Client: What is the target?

Consultant: An MIT domain-containing protein from Lecanorineae, possibly just one domain of it.

Client: These are my starting sequences, each chain numbered sequentially.

Target: MASLIYDSRKEILSEALHKAENAVFFDDRGNYADAIRAYGSSCALLGQVMRTTLKSVDRATVETIRTSYIKRIYELQGSLGPMSPRF

Antibody Fv: VH: EVQLVESGGGLVQPGGSLRLSCAASGFTFSTYNMNWVRQAPGKGLEWVSYISTFSNIIYYADSVKGRFTISRDNAKNSLYLQMNSLRAEDTAVYYCARVDRGSPKKKHPPGLHYWGQGTLVTVSS VL: DIVMTQSPLSLPVTPGEPASISCRSSQSLRFNSSKSFLDWYLQKPGQSPQLLIYLVSNRFSGVPDRFSGSGSGTDFTLKISRVEAEDVGVYYCMQDLPFRTFGQGTRLEIK

In silico complex, binder last:
């Protein structure tokens, strides 16, 4: 029973990591449009994980990473606030 | 001023272990991805390992996988390389290097343009 | 791993004359981009490596315009239009994908 639940979250976390790897690659190399897109995809997947029951240490880890990616998205957008529209 | 200072090198026998440190100053260490690069005496450069800001993304060269562990302590502004099961071919100067980042308004070149002075590791019986 | 092959490995040059260094990769260095992820580094005697050229052809700040890079995909060239004494050192190409690899190095010397 518990292993089936683990398998589902493992798949989501694995995909979130893959998106994060792409995001960091593009960010490190100045391709900010692709970096923002990949960070956003990773954050969405991490958000799905955070809506499940997690140990407090695991939740803190996921929150820290997700918060850092959101902060980087805003830095790259030059945004005046969260969720500001872009033209 | 950006500074990277490696330490922990020395003489060790084959099969032994060493832990290298890289002390960072002059920048916000926790926001930068880091690398180790080595150079055997009289030889070329060899990339060794990479670690992201939160240690969730880590890469190793095939030559060191399973023997070396990269880590960082952002509170101490320090990067580490734990080297186990050392071999003669691991003899090298080890450099830490910073991956720079920019933004649309504050461009930085990609690649590795801040390097430490290096620390020598000698593996010899 | 992507193998980077440099040629020549030793390059004696008379000051004022041009120099050319070739670098070839075992795989294309494009990654979801038309740009190739290839950098050049110079290691002067007794010093740490320094970035010279990034993304094939962009000179890093302070690099003289006698240095130029070209190429795409798998074949790349670094040229020095007029070699000066300060250019002595070992030149490395590096593929800048997630598992970075360097070429063997080209030692440029004054003859």
């Amino acid at each position: 029973m518990a292993s089936l639940i683990y398998d589902s979250r493992k798949e989501i976390l694995s995909e979130a990591l893959h998106k994060a790897e792409n995001a960091v690659f593009f960010d490190d190399r100045g391709n900010y449009a692709d970096a923002i897109r990949a960070y956003g995809s990773s954050c969405a997947l991490l958000g799905q994980v955070m809506r499940t029951t997690l140990k407090s240490v695991d939740r803190a880890t996921v929150e820290t990473i997700r918060t850092s990616y959101i902060k980087r998205i805003y830095e790259l957008q030059g945004s005046l606030g969260p969720m500001s529209p872009r033209f | 001023e950006v500074q990277l200072v490696e330490s922990g090198g020395g003489l060790v026998q084959p099969g032994g272990s060493l832990r290298l440190s890289c002390a960072a100053s002059g920048f916000t260490f926790s926001t930068y991805n880091m690398n180790w690069v080595r150079q055997a005496p009289g030889k070329g450069l060899e990339w060794v390992s990479y670690i992201s800001t939160f240690s969730n993304i880590i890469y190793y060269a095939d030559s060191v996988k399973g023997r070396f562990t990269i880590s960082r302590d952002n509170a101490k502004n320090s990067l580490y390389l734990q080297m186990n099961s050392l071999r003669a071919e691991d003899t090298a100067v080890y450099y830490c290097a910073r991956v720079d980042r920019g933004s649309p308004k504050k461009k930085h070149p990609p690649g590795l343009h801040y390097w430490g002075q290096g620390t020598l590791v000698t593996v010899s019986s | 791993d992507i193998v980077m092959t440099q040629s020549p490995l030793s390059l004696p040059v008379t000051p004022g004359e041009p120099a050319s260094i070739s670098c070839r990769s075992s795989q294309s260095l494009r990654f979801n981009s038309s740009k190739s992820f290839l950098d050049w580094y110079l290691q002067k005697p007794g010093q740490s490596p320094q970035l010279l050229i990034y993304l094939v052809s962009n000179r890093f700040s302070g690099v003289p315009d006698r240095f130029s890079g070209s190429g795409s995909g798998t074949d790349f060239t670094l040229k020095i239009s007029r070699v000066e004494a300060e250019d002595v050192g070992v030149y490395y190409c590096m593929q800048d994908l997630p598992f970075r690899t360097f070429g063997q190095g080209t030692r440029l010397e004054i003859k």

Where is the site?

Consultant: On a largely helical surface, including the target's Val24, Phe25, Asp27, Asp28, Arg29, Tyr32 and Arg72. Every structure and outcome here is computed, and nothing is measured. I label antibody residues heavy or light; the rest are the target's. The best design so far is the template.

Client: Does changing heavy asparagine 33 and valine 99 both to arginine push affinity up or down?

Consultant: Up, by prediction, so this mutant becomes the template. Heavy Asn33 hydrogen-bonds to Asp28, whereas arginine forms salt bridges with Asp27 and Asp28 and touches Val24. Heavy Arg99 rests against Asp28, as valine does, though near the like-charged Arg29. Heavy Arg101 trades those aspartates for Glu75. Positive charge probably suits this acidic patch, but neither substitution is isolated.

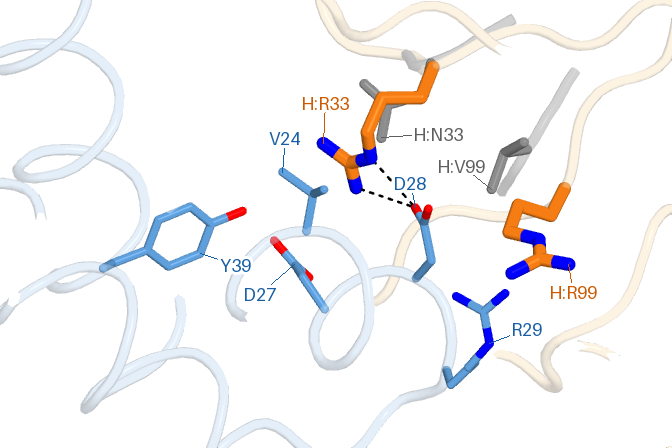
Heavy Arg33 and Arg99 near Val24, Asp27, Asp28 and Arg29, with old side chains gray, new ones orange and target residues blue. Each close-up shows one of several predicted models, with close polar atoms joined by dashes; the discussion ignores those that don't recur across predictions.

Client: I need something at least as good as the template. Does heavy isoleucine 57 to valine with heavy glycine 102 to aspartate qualify?

Consultant: No, it is predicted to fall far short. Valine keeps isoleucine's contacts with Ala20, Glu21 and Val24. Aspartate keeps glycine's backbone hydrogen bonds to Tyr32 and Arg72, and adds contact with Tyr32. Heavy Arg33 leaves Val24 and approaches Arg72, but these shifts hardly explain such a loss.

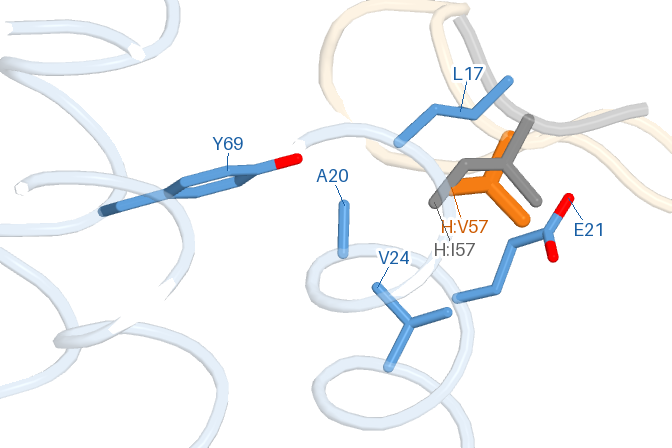
Heavy isoleucine 57 to valine, beside Ala20, Glu21 and Val24.

Client: Sort heavy asparagine 56 to valine with heavy glycine 102 to aspartate: stronger, weaker or unchanged?

Consultant: Much weaker in the prediction, with no reliable placement on the target. Heavy Asn56 lies against Ile65 and hydrogen-bonds to Tyr69, a bond valine's side chain cannot make. The aspartate could equally be responsible.

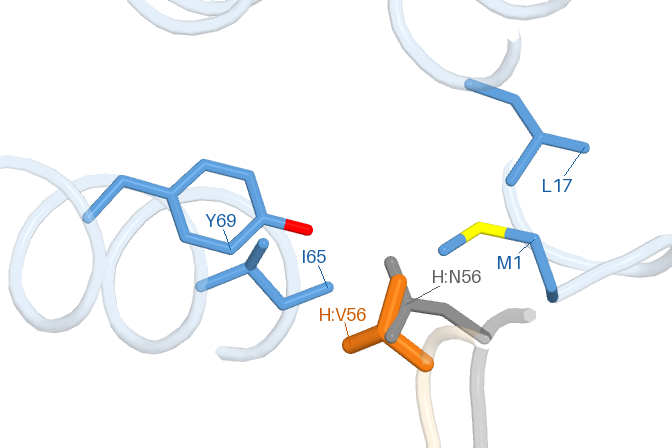
Heavy asparagine 56 to valine, near Ile65 and Tyr69.

Client: With heavy serine 103 to asparagine and heavy proline 110 to leucine, does binding drop?

Consultant: No, predicted binding climbs, and both carry forward. Serine only grazes Tyr32, while heavy Asn103 makes a backbone hydrogen bond to it and also bonds to Ser79. Leucine exchanges proline's packing against Arg29 for light contact with Asp28, Arg29, Gly30 and Tyr32. The loop may settle better, though either change could account for that.

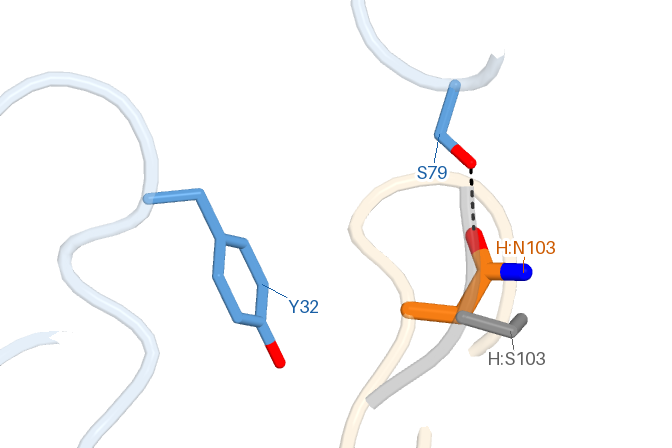
Heavy serine 103 to asparagine, with Tyr32 and Ser79.

Client: Which way does affinity go with heavy tyrosine 59 to tryptophan and heavy glycine 102 to aspartate?

Consultant: Sharply down, as modelled, and the complex becomes uncertain. In the template, heavy Tyr59 just brushes Glu21, and heavy Gly102 bonds to Arg72 through its backbone. Every mutant with this aspartate fares badly, suggesting the loop needs glycine's smallness or flexibility, although the substitution never appears alone.

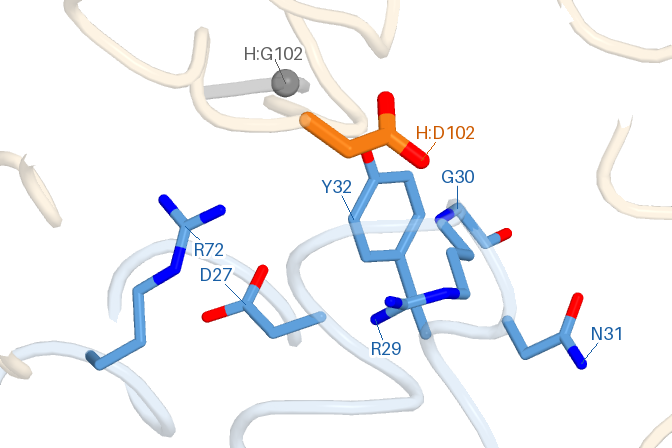
Heavy glycine 102 to aspartate, laid onto the earlier design's pose near Tyr32 and Arg72.

Client: Does heavy tyrosine 50 to histidine measure up to the template?

Consultant: No, its predicted binding is far poorer, without a dependable pose. Tyrosine both packs against Val24 and hydrogen-bonds to Asp28. The shorter histidine probably cannot do both jobs.

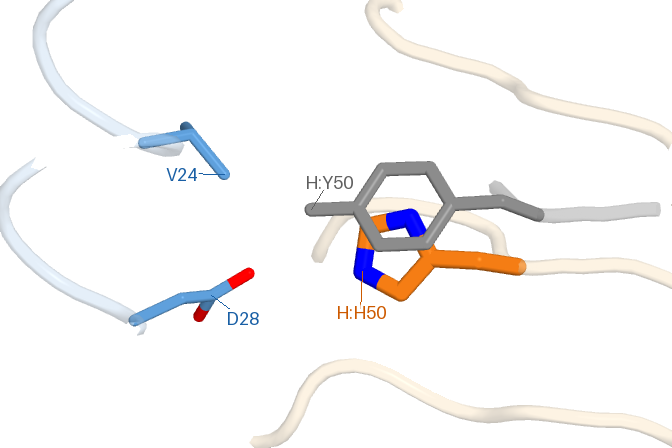
Heavy tyrosine 50 to histidine, beside Val24 and Asp28.

Client: Is light lysine 35 to valine stronger, weaker or unchanged?

Consultant: Essentially unchanged in the prediction, so the template stays. Lysine hydrogen-bonds to Asn31, while valine makes no lasting contact. That bond appears dispensable.

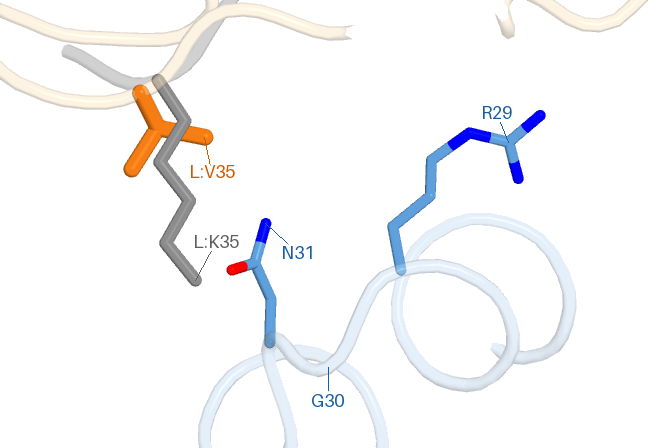
Light lysine 35 to valine, near Asn31.

Client: Judge heavy asparagine 103 to aspartate with light serine 34 to glycine. Does binding drop?

Consultant: No, it is expected to hold about steady, and neither is kept. Aspartate loses asparagine's bonds to Tyr32 and Ser79, merely skimming Tyr32. Light position 34 has no consistent contact either way. Those bonds therefore seem to contribute little.

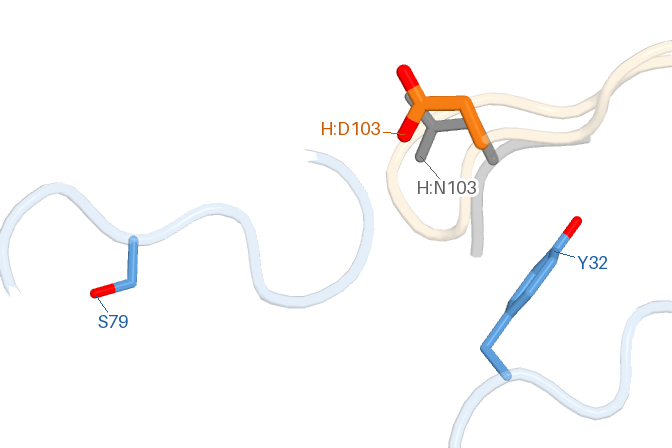
Heavy asparagine 103 to aspartate, with Tyr32 and Ser79.

Client: Up or down for heavy arginine 33 to tyrosine with heavy tyrosine 50 to asparagine?

Consultant: Far down, by prediction, with no trustworthy docking. Tyrosine cannot replace arginine's salt bridges to Asp27 and Asp28, and asparagine lacks the ring that meets Val24. Either loss might suffice.

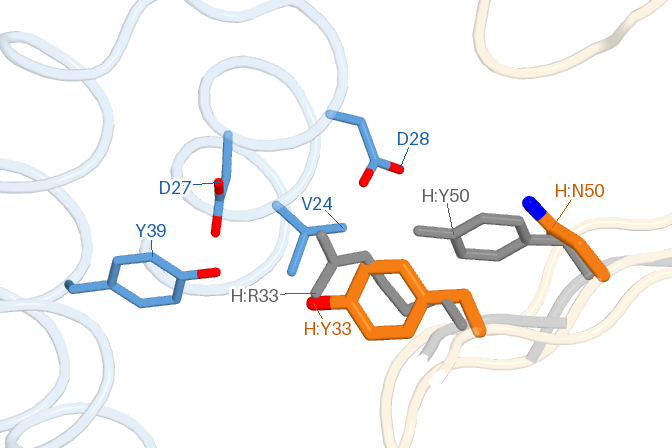
Heavy Tyr33 and Asn50 substitutions, near Val24, Asp27 and Asp28.

Client: Is heavy isoleucine 57 to serine at least as good as the template?

Consultant: No, it is modelled as far weaker, and its position on the target is unresolved. Isoleucine covers Ala20, Glu21 and Val24. Small, polar serine presumably leaves that mostly hydrophobic patch poorly filled.

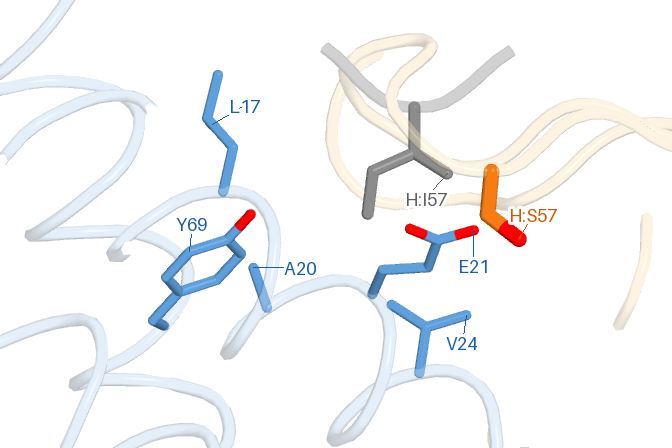
Heavy isoleucine 57 to serine, beside Ala20, Glu21 and Val24.

Client: How would you class heavy leucine 110 back to proline?

Consultant: A much weaker predicted binder. Proline packs against Asp28 and Arg29, where leucine touches only lightly, yet heavy Asn103 loses its backbone bond to Tyr32. This isolates leucine's value in the template. I suspect loop shape matters, since proline restricts the backbone.

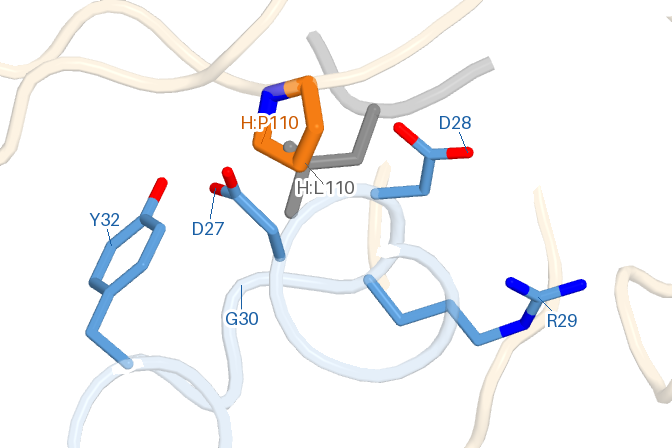
Heavy leucine 110 to proline, near Asp28, Arg29 and Tyr32.

Client: Does binding drop with light leucine 55 to proline and light aspartate 96 to asparagine?

Consultant: Yes, predicted binding drops steeply. Neutral asparagine keeps the backbone bond to Arg29 but forfeits aspartate's salt bridge. Proline loses leucine's faint touch on Arg29 and may distort its own loop. The missing charge is a plausible cause, but it is not isolated.

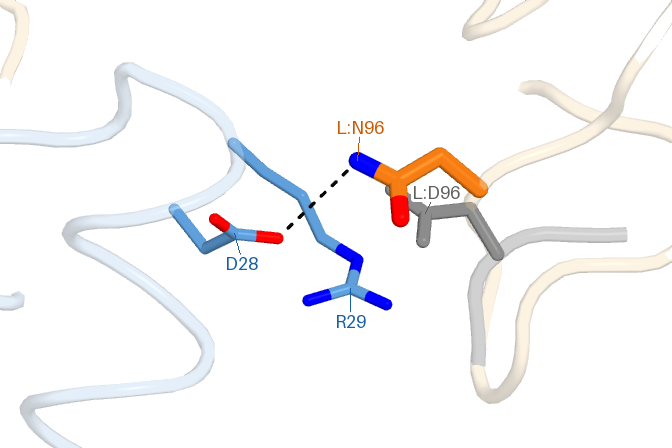
Light aspartate 96 to asparagine, with Asp28 and Arg29.

Client: Does light phenylalanine 37 to glycine raise or lower affinity?

Consultant: It raises predicted affinity, giving a new template. The ring's contacts with Phe25 and Arg29 vanish, and glycine makes none consistently. However, light Phe31 now packs against Arg29, and heavy Lys105 hydrogen-bonds to the backbone of Gly78. Removing bulk may let neighbouring loops seat better.

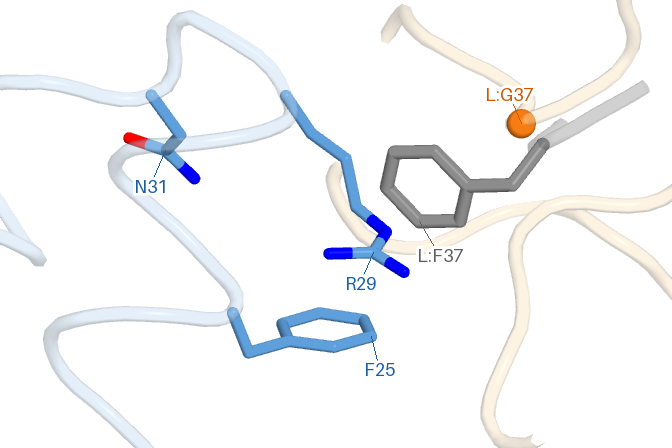
Light phenylalanine 37 to glycine, near Phe25 and Arg29.

Client: Does light phenylalanine 31 to serine clear the template's bar?

Consultant: No, it falls short in the prediction. Phenylalanine lies against Phe25 and Arg29, while serine scarcely reaches Phe25. Light Leu55 moves against Arg29, but apparently cannot replace the ring.

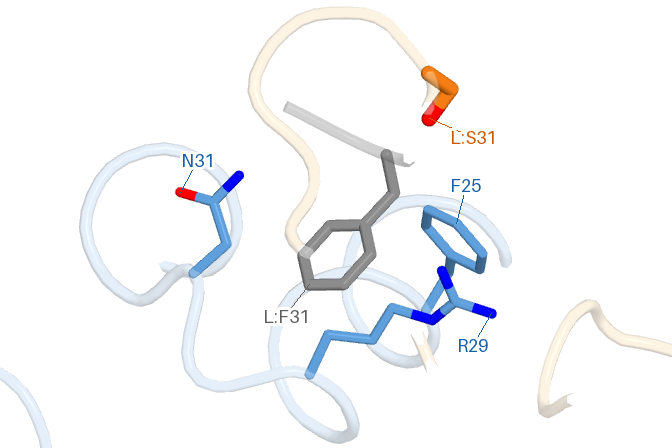
Light phenylalanine 31 to serine, near Phe25 and Arg29.

Client: Stronger, weaker or unchanged for heavy arginine 99 to asparagine with light leucine 97 to aspartate?

Consultant: Far weaker, as computed. Asparagine still hydrogen-bonds to Asp28 but lacks arginine's packing and charge. Aspartate stays against Phe25, putting a charge where leucine offers a hydrophobic surface. Heavy-chain bonds to Tyr32 and Gly78 also disappear. Either substitution could be the cause.

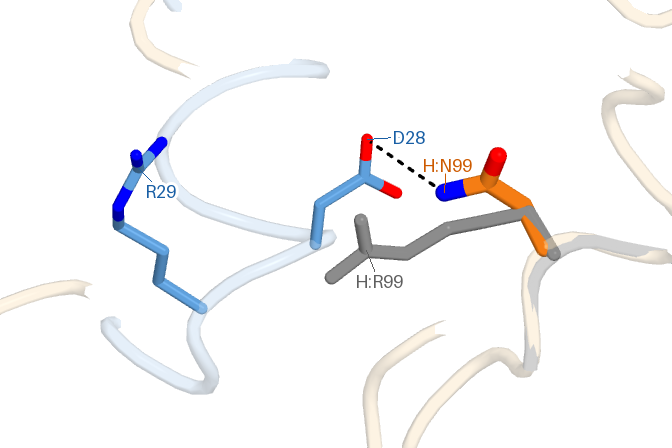
Heavy arginine 99 to asparagine, beside Asp28 and Arg29.

Client: Does binding drop with heavy arginine 99 to tryptophan and heavy proline 104 to leucine?

Consultant: Yes, the predicted drop is large. Tryptophan preserves arginine's contacts with Asp28, without the charge. Leucine retains proline's contact with Tyr32 but loses Leu76, and heavy Lys105 releases Gly78. Lost charge or a reshaped loop could explain it.

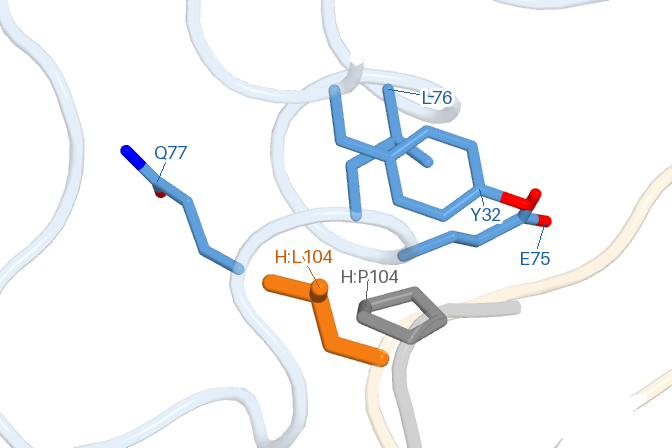
Heavy proline 104 to leucine, near Tyr32 and Leu76.

Client: Which design is best overall?

Consultant: The one with heavy Arg33, Arg99, Asn103 and Leu110, plus light Gly37. It is predicted to bind far better than the start, with a confidently modelled interface.

Its sequence: VH: EVQLVESGGGLVQPGGSLRLSCAASGFTFSTYRMNWVRQAPGKGLEWVSYISTFSNIIYYADSVKGRFTISRDNAKNSLYLQMNSLRAEDTAVYYCARRDRGNPKKKHPLGLHYWGQGTLVTVSS VL: DIVMTQSPLSLPVTPGEPASISCRSSQSLRFNSSKSGLDWYLQKPGQSPQLLIYLVSNRFSGVPDRFSGSGSGTDFTLKISRVEAEDVGVYYCMQDLPFRTFGQGTRLEIK

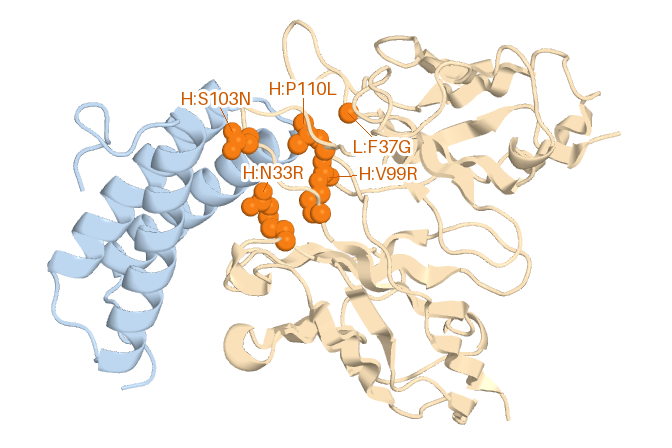
The whole final complex, target pale blue and binder pale orange, with side chains that differ from the start as orange spheres.

Client: What does this target want from a binder?

Consultant: The predictions favor positive charge at Asp27 and Asp28, supplied by heavy Arg33 and Arg99, with heavy Tyr50 spanning Val24 and Asp28. They favor hydrophobic cover from heavy Ile57 over Ala20 and Val24, and from light Phe31 over Phe25 and Arg29. Leucine is preferred to proline at heavy 110, and glycine to phenylalanine at light 37.

On evidence from paired substitutions only, they favor acidic light Asp96 at Arg29, hydrophobic light Leu97 at Phe25, and heavy Gly102 and Pro104 near Arg72, Tyr32 and Leu76. Light 34 and 35 and heavy 103 look tolerant. Avoid shrinking heavy Tyr50, heavy Ile57 or light Phe31, and be wary of aspartate at heavy 102 or of neutralizing the charges facing Asp27, Asp28 and Arg29.